A protein that grips this site has to satisfy two kinds of chemistry at once. Helices present greasy and aromatic side chains with charged ones close by, while a loop exposes backbone groups that can form hydrogen bonds. The target is a transcriptional regulator with an XRE-family helix-turn-helix domain from Granulicella, possibly just one domain of the full protein, and the binder is a nanobody. All structures and binding outcomes here are computed, and none is measured.

Target sequence: MNDLRKRNSHAKPHQDVSTRFGQRIKELRTQRNLTQVGMAREFGINRSYISQLERGRKSVSLNTIEILALGLKLSIAELLSGI

Starting nanobody: QVQLVESGGGSVQAGGSLRLSCAASGNADRLGLMGWFRQGPGKEREGVASIIRLFGKTYYTDSVKGRFTISQDNAKNTIYLQMNSLKPEDTAMYFCAGAEEIDLDGNFFSGFKYWGRGTQVTVSS

This is the structural model for those sequences.
């Protein structure tokens, strides 16, 4: 069994899924050199939404996951990787 | 300022087809979500179809799935609604609408602030 504590440097193994998803989104955004404002502009969504999402304060639908994956140019599986 | 102008409405027999167009002008590049709404006699206005312009993702109300297709030509800031297999219950005033931001907490038929004047579609039995 893999040690999730070693692989999840930004999120502890016991954090809820919304927190882990938000940290994944932040990781993907920063890898692309996007600010929250820049991502909001590119995706046509509210910057406050991105901020709340990254802090784990959104319960996202499958449709929302698909939109985020499309904007990040990933499959849904790739977006959810390591969560 | 954004203006939305619908065209293509008219009268058709049940089973027929119509194609609606909506040209957006003014500062229309700021519209991230566009869609079609309709209001039938004695009914509340309802969403029909919407499209996220950046990604081309489309959404439909259940009653039109498989019969109606929303599409876009982003070079012309225009969306279309191809309506096939029309039924008398599709009779309504059809409105083009736009939103600046996609409301990811919503159902892709909310947050619309810009509205056209509407175009009448009448389907006779």

Residues are numbered sequentially along each chain, not by an antibody scheme. At the start, the binder's CDR2 loop lies against the target helix bearing Glu66, Ile67 and Leu70, while CDR3 runs along the target's Gly44 to Asn46 loop and reaches Tyr49 and Lys58. Each candidate is made from the parent, the best design so far, and compared with it. Substitutions always refer to the binder.

With L104Q/D105P in CDR3, the binder may well bind less avidly, the model predicts. Leu104 nestles among the target's Ile45, Tyr49, Thr64 and Ile67, whereas polar glutamine finds no lasting partner. Pro105 takes over some of those contacts and the backbone hydrogen bond to Thr64, but gives up aspartate's salt bridge to the target's Lys58. Either loss could matter.

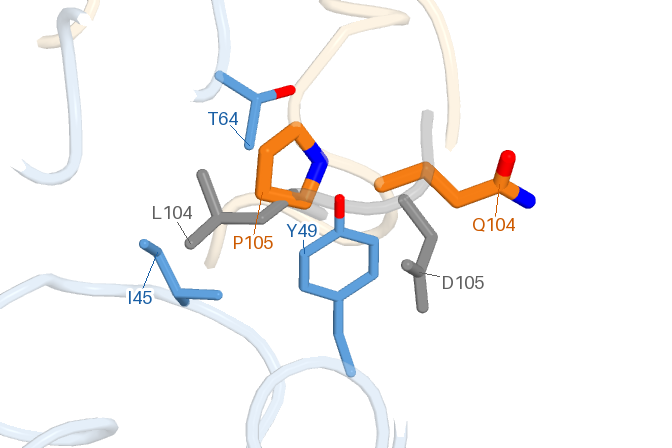
L104Q/D105P near target Ile45, Tyr49 and Thr64, with the old binder laid onto the new pose, old side chains gray, new ones orange and target residues blue. Here and below, any dashes link polar atoms that lie close in one sampled model; the text follows the consensus of the predictions, so the two can differ.

The candidate with L54P in CDR2 is a weaker predicted hit than the parent. Leucine only grazes the target's Glu42, and proline loses even that. So little contact hardly explains the result; proline may instead restrict the loop's backbone unfavorably.

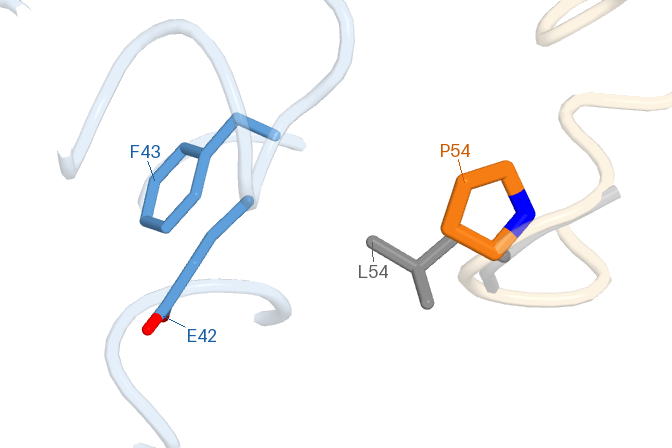
L54P beside target Glu42 and Phe43.

In this model, E101S appears to leave binding about unchanged. The CDR3 glutamate hydrogen-bonds to the target's Asn46, while the shorter serine rests against Ile45 instead. That bond seems dispensable, but with no gain the parent stays.

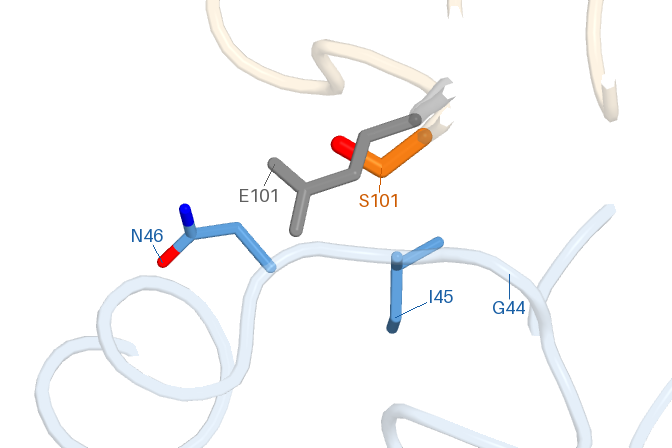
E101S beside target Gly44, Ile45 and Asn46.

With F55L/F108S, the binder is expected to bind less avidly. Phe55 in CDR2 spreads across the target's Ile67, Leu70 and Gly71, and leucine keeps only Leu70. Phe108 in CDR3 covers the target's Asn63 and Ile67, which serine does not reach. Uncovering this largely nonpolar helix face is a plausible cost, though the two changes cannot be separated.

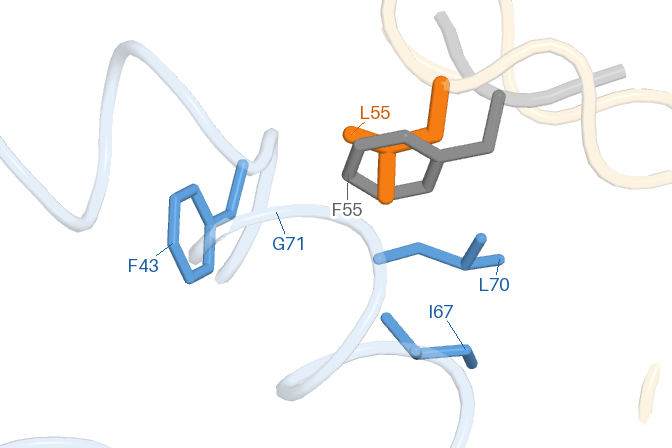
F55L with target Phe43, Ile67, Leu70 and Gly71.

The L54N/I102Y candidate comes out as a weaker hit in the prediction. Asn54 hydrogen-bonds to the backbone of the target's Glu42. Tyr102 in CDR3 keeps isoleucine's backbone pairing with the target's Gly44 and adds a bond to the Phe43 backbone. Meanwhile, the binder's Lys57 loses packing against the helix and its Glu101 loses the bond to Asn46, so new contacts may come at the expense of old ones.

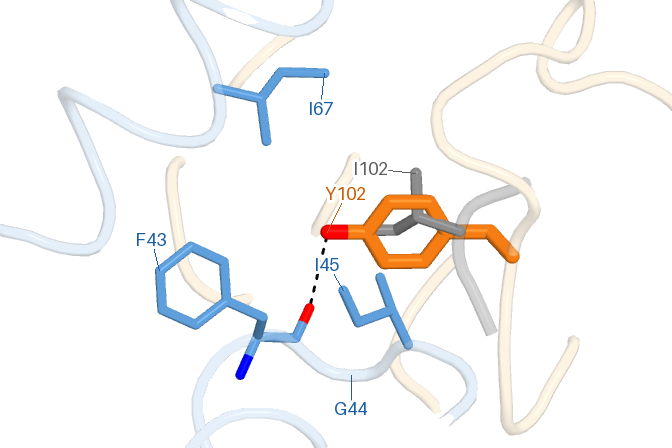
I102Y with target Phe43, Gly44, Ile45 and Ile67.

E101A/L104S appears to leave the modelled binder worse at binding. Ala101 trades the bond to the target's Asn46 for contact with Gly44 and Ile45. Ser104 vacates leucine's nonpolar niche, and the salt bridge from binder Asp105 disappears too. Since a small residue at 101 was tolerated alone, suspicion falls on position 104.

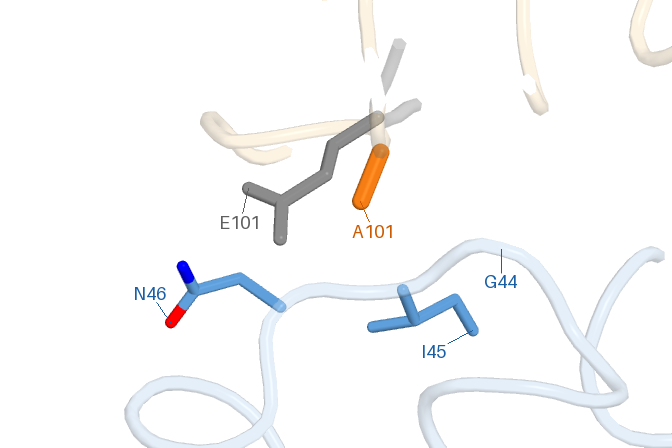
E101A beside target Gly44, Ile45 and Asn46.

With I52Q/L104P, the binder is predicted to bind far less avidly. Ile52 in CDR2 and Leu104 both touch the target's Ile67 in the parent. The candidate cannot be placed reliably on the target, so its contacts are unknown, but a polar group at one position and a constrained backbone at the other could each disturb the fit.

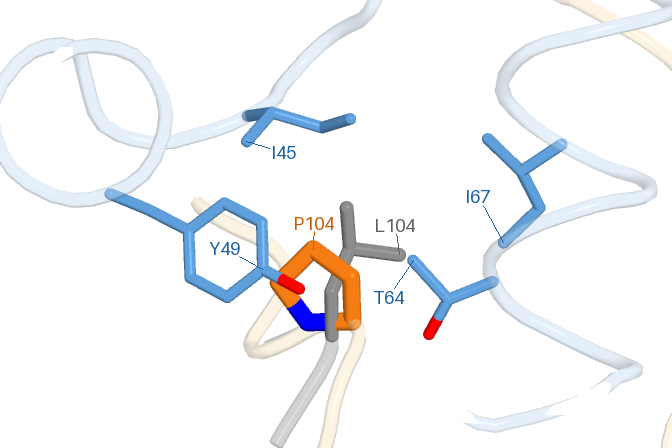
L104P with target Ile45, Tyr49, Thr64 and Ile67.

The binder carrying D105P/F108Q is a weaker computed hit than the parent. Pro105 still meets the target's Tyr49 but cannot form a salt bridge with Lys58. Gln108 only brushes the target's Ile67, where phenylalanine covered both it and Asn63. Lost charge pairing and lost aromatic cover are both possible causes.

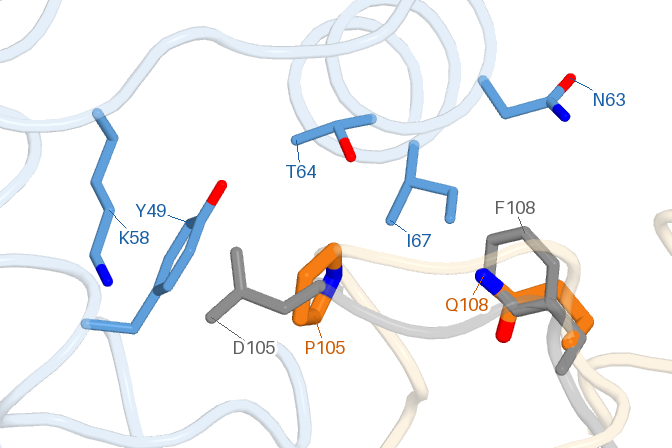
D105P/F108Q with target Tyr49, Lys58, Asn63, Thr64 and Ile67.

In the model, K57R/D105E leaves binding neither better nor worse. Both substitutions conserve charge. Arg57 in CDR2 keeps the salt bridge to the target's Glu66 while slipping off Ile67, and Glu105 keeps the one to Lys58. The starting design remains the parent.

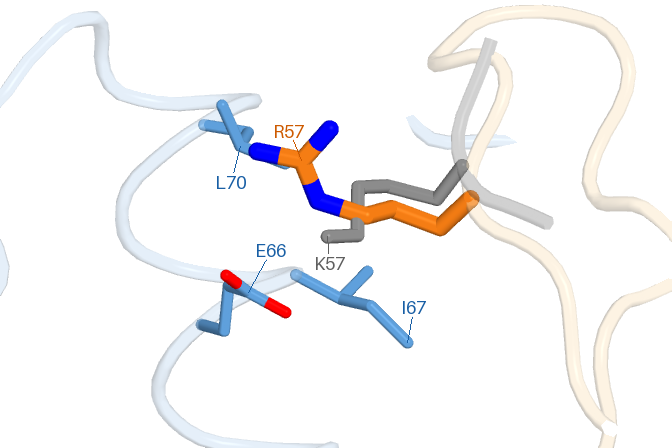
K57R with target Glu66, Ile67 and Leu70.

With L54R, the binder may well bind more avidly, according to the prediction. Where leucine made only glancing contact, arginine lies along the target's Glu42 and hydrogen-bonds to its backbone. A long polar side chain may suit this acidic edge better than a greasy one, although Asn54 made a similar bond in a weaker candidate. L54R is carried forward.

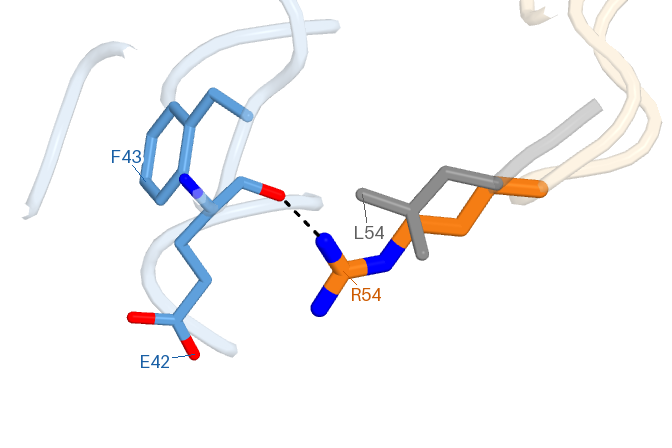
L54R beside target Glu42 and Phe43.

The E100S/L104Y candidate is a weaker predicted hit than this new parent. Position 100 in CDR3 skims the target's Gly44 either way. Tyr104 keeps much of leucine's packing and bonds to the target's Phe43 backbone, but binder Asp105 swaps its salt bridge for hydrogen bonds and binder Phe108 leaves Ile67. The larger ring may be displacing its neighbors.

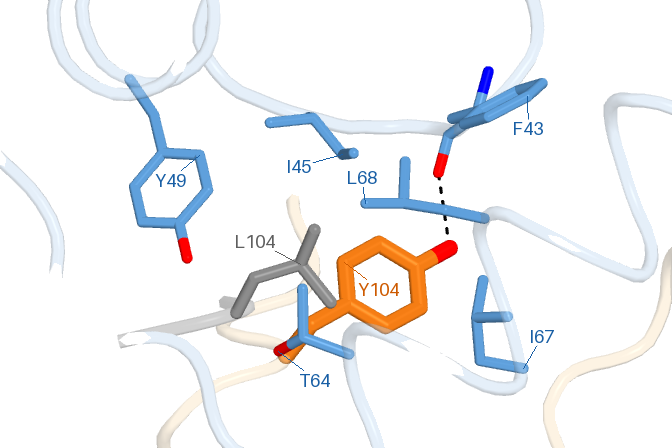
L104Y with target Phe43, Ile45, Tyr49, Thr64, Ile67 and Leu68.

In this model, G32A/K57R appears to improve binding. Ala32 in CDR1 brings a methyl group lightly against the target's Gly44, which glycine did not contact, and binder Ile102 now presses on Gly44 too. Arg57 preserves the salt bridge to the target's Glu66. The earlier neutral result with K57R points toward alanine, without isolating it. Both substitutions enter the parent.

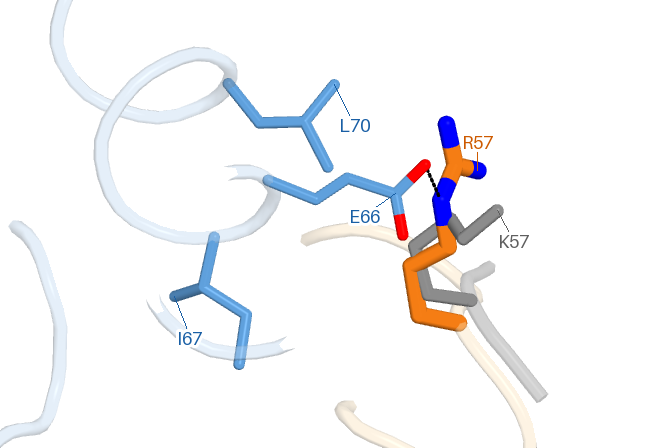
K57R with target Glu66, Ile67 and Leu70.

With E100R, the binder is expected to bind much as before. Glutamate and arginine alike only skim the target's Gly44. Tolerating a charge reversal suggests that this position contributes little, and the parent is retained.

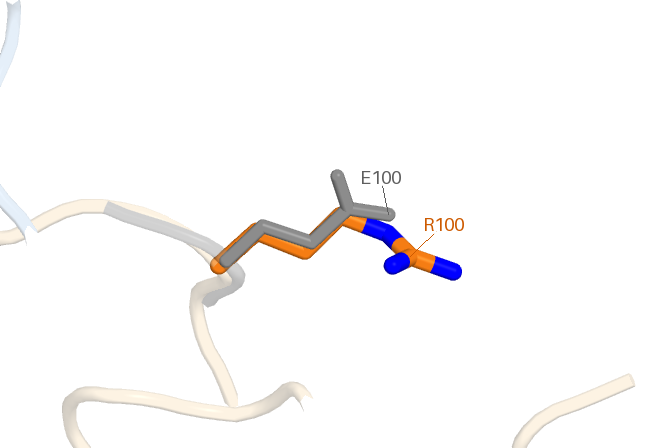
E100R, with no target residue close enough to be drawn.

The candidate with R54P is a far weaker predicted hit. Proline loses arginine's hydrogen bond to the target's Glu42 backbone and keeps only a faint touch. Because proline also fared worse than leucine, which had no such bond, the loop's shape is probably part of the explanation.

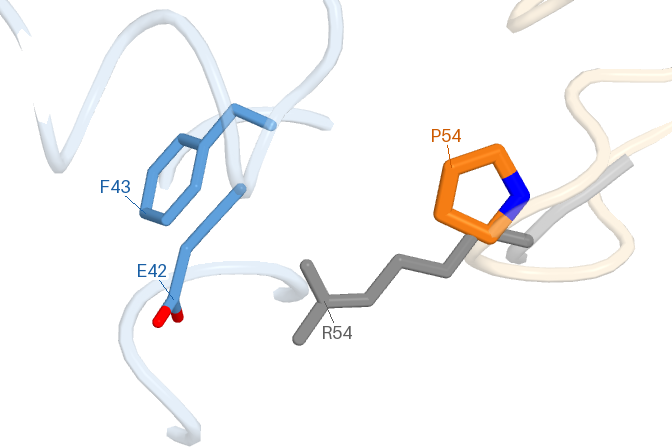
R54P beside target Glu42 and Phe43.

R54P/R57K appears to leave the modelled binder far worse at binding. Pro54 again loses the bond to the target's Glu42, while Lys57 meets Glu66 and Leu70 just as arginine does. R54P alone causes a large drop, so there is no need to blame lysine.

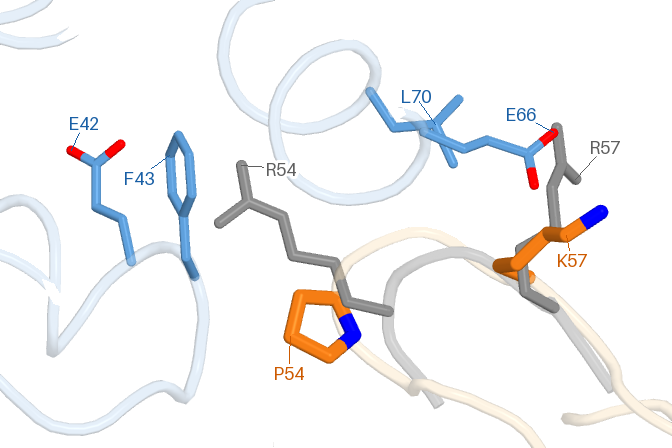
R54P/R57K with target Glu42, Phe43, Glu66 and Leu70.

With I52T/N107G, the binder is predicted to bind more avidly. The smaller Thr52 retreats to light contact with the target's Ile67, and position 107 in CDR3 has no lasting contact before or after. Binder Phe55 gains the target's Phe43, while binder Ile102 loses its packing against Gly44. These contacts do not clearly explain the gain, though the loops may settle more easily. This candidate becomes the parent.

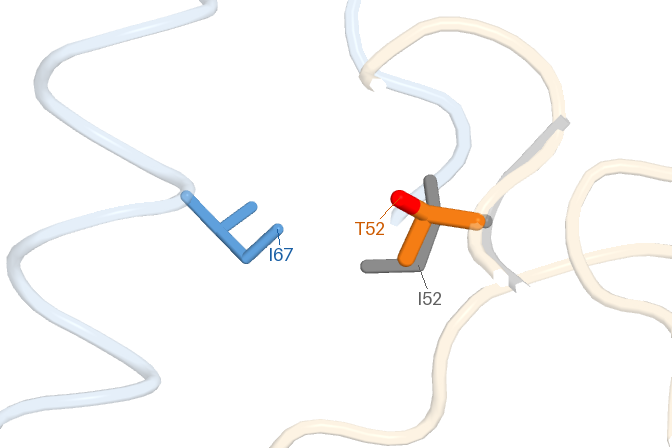
I52T beside target Ile67.

The binder with G56D/D105F is a stronger computed hit than the parent. Position 56 in CDR2 stays clear of the target. Phe105 gives up the salt bridge but spreads over the target's Asn46, Ser48, Tyr49, Gln52 and Lys58, and binder Asp103 gains a hydrogen bond to Asn46. Exposed salt bridges compete with water, so broad ring contact may be worth more, although Asp56 could also contribute. Both are kept.

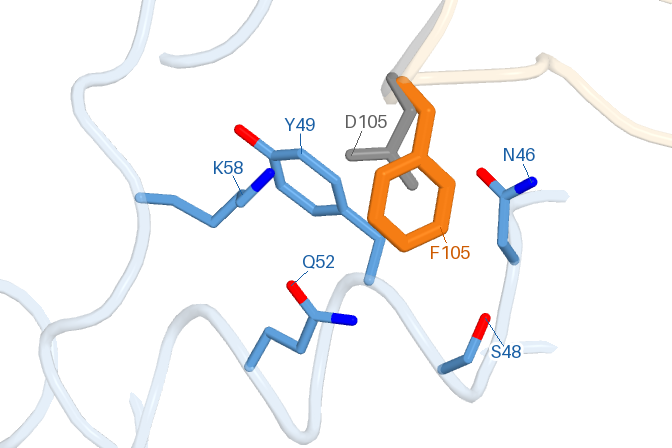
D105F with target Asn46, Ser48, Tyr49, Gln52 and Lys58.

In this model, T52Y/F105L appears to leave binding far worse. Leu105 retains only the target's Tyr49 and Lys58 from the ring's footprint. Bulky Tyr52 reaches the target's Ile67 and bonds to the Phe43 backbone, while binder Phe55 loses contact with both. Crowding at 52 and reduced coverage at 105 may each play a part.

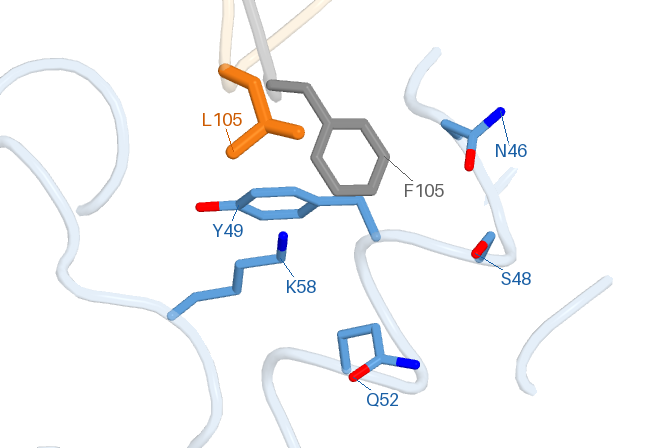
F105L with target Asn46, Ser48, Tyr49, Gln52 and Lys58.

With R54T, the binder may well bind about as before in the model. Threonine loses arginine's packing and hydrogen bond with the target's Glu42, so those contacts seem unnecessary in this parent. The earlier gain at 54 may owe something to replacing leucine with a polar residue. Arg54 stays.

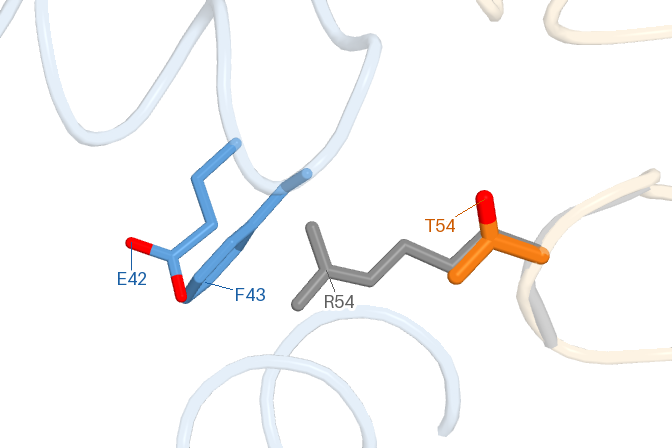
R54T beside target Glu42 and Phe43.

The best design overall carries G32A/I52T/L54R/G56D/K57R/D105F/N107G. It is predicted to bind far better than the starting nanobody, and its interface is modelled with confidence.

Final sequence: QVQLVESGGGSVQAGGSLRLSCAASGNADRLALMGWFRQGPGKEREGVASITRRFDRTYYTDSVKGRFTISQDNAKNTIYLQMNSLKPEDTAMYFCAGAEEIDLFGGFFSGFKYWGRGTQVTVSS

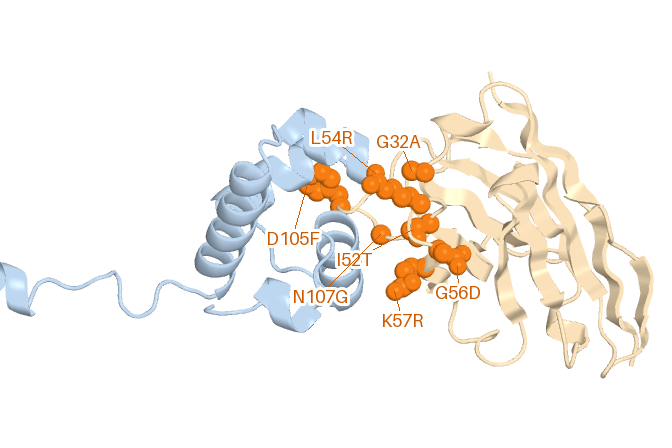
The whole final complex, with the target pale blue, the binder pale orange and side chains that differ from the start as orange spheres.

The predictions favor nonpolar cover at the center of this site. Binder Leu104 fits among the target's Ile45, Tyr49 and Thr64, and every candidate replacing it fares worse, though always with a second substitution. Binder Phe55 and Phe108 cover the helix around the target's Ile67, and a broad aromatic ring at binder position 105 suits the surface around Tyr49.

Around that center, the favored design pairs the backbone of binder Ile102 with the target's Gly44, sets a small alanine nearby at binder position 32, and offers a positive side chain at 57 to the target's Glu66. Binder position 54 accepts arginine or threonine, 52 does well with threonine, and 100 and 101 tolerate the single changes tried. The predictions argue against proline at 54 and, less cleanly, against bulk at 52, 102 or 104 and smaller replacements for the phenylalanines. An added hydrogen bond is no assurance of better predicted binding when it comes with the loss of neighboring contacts.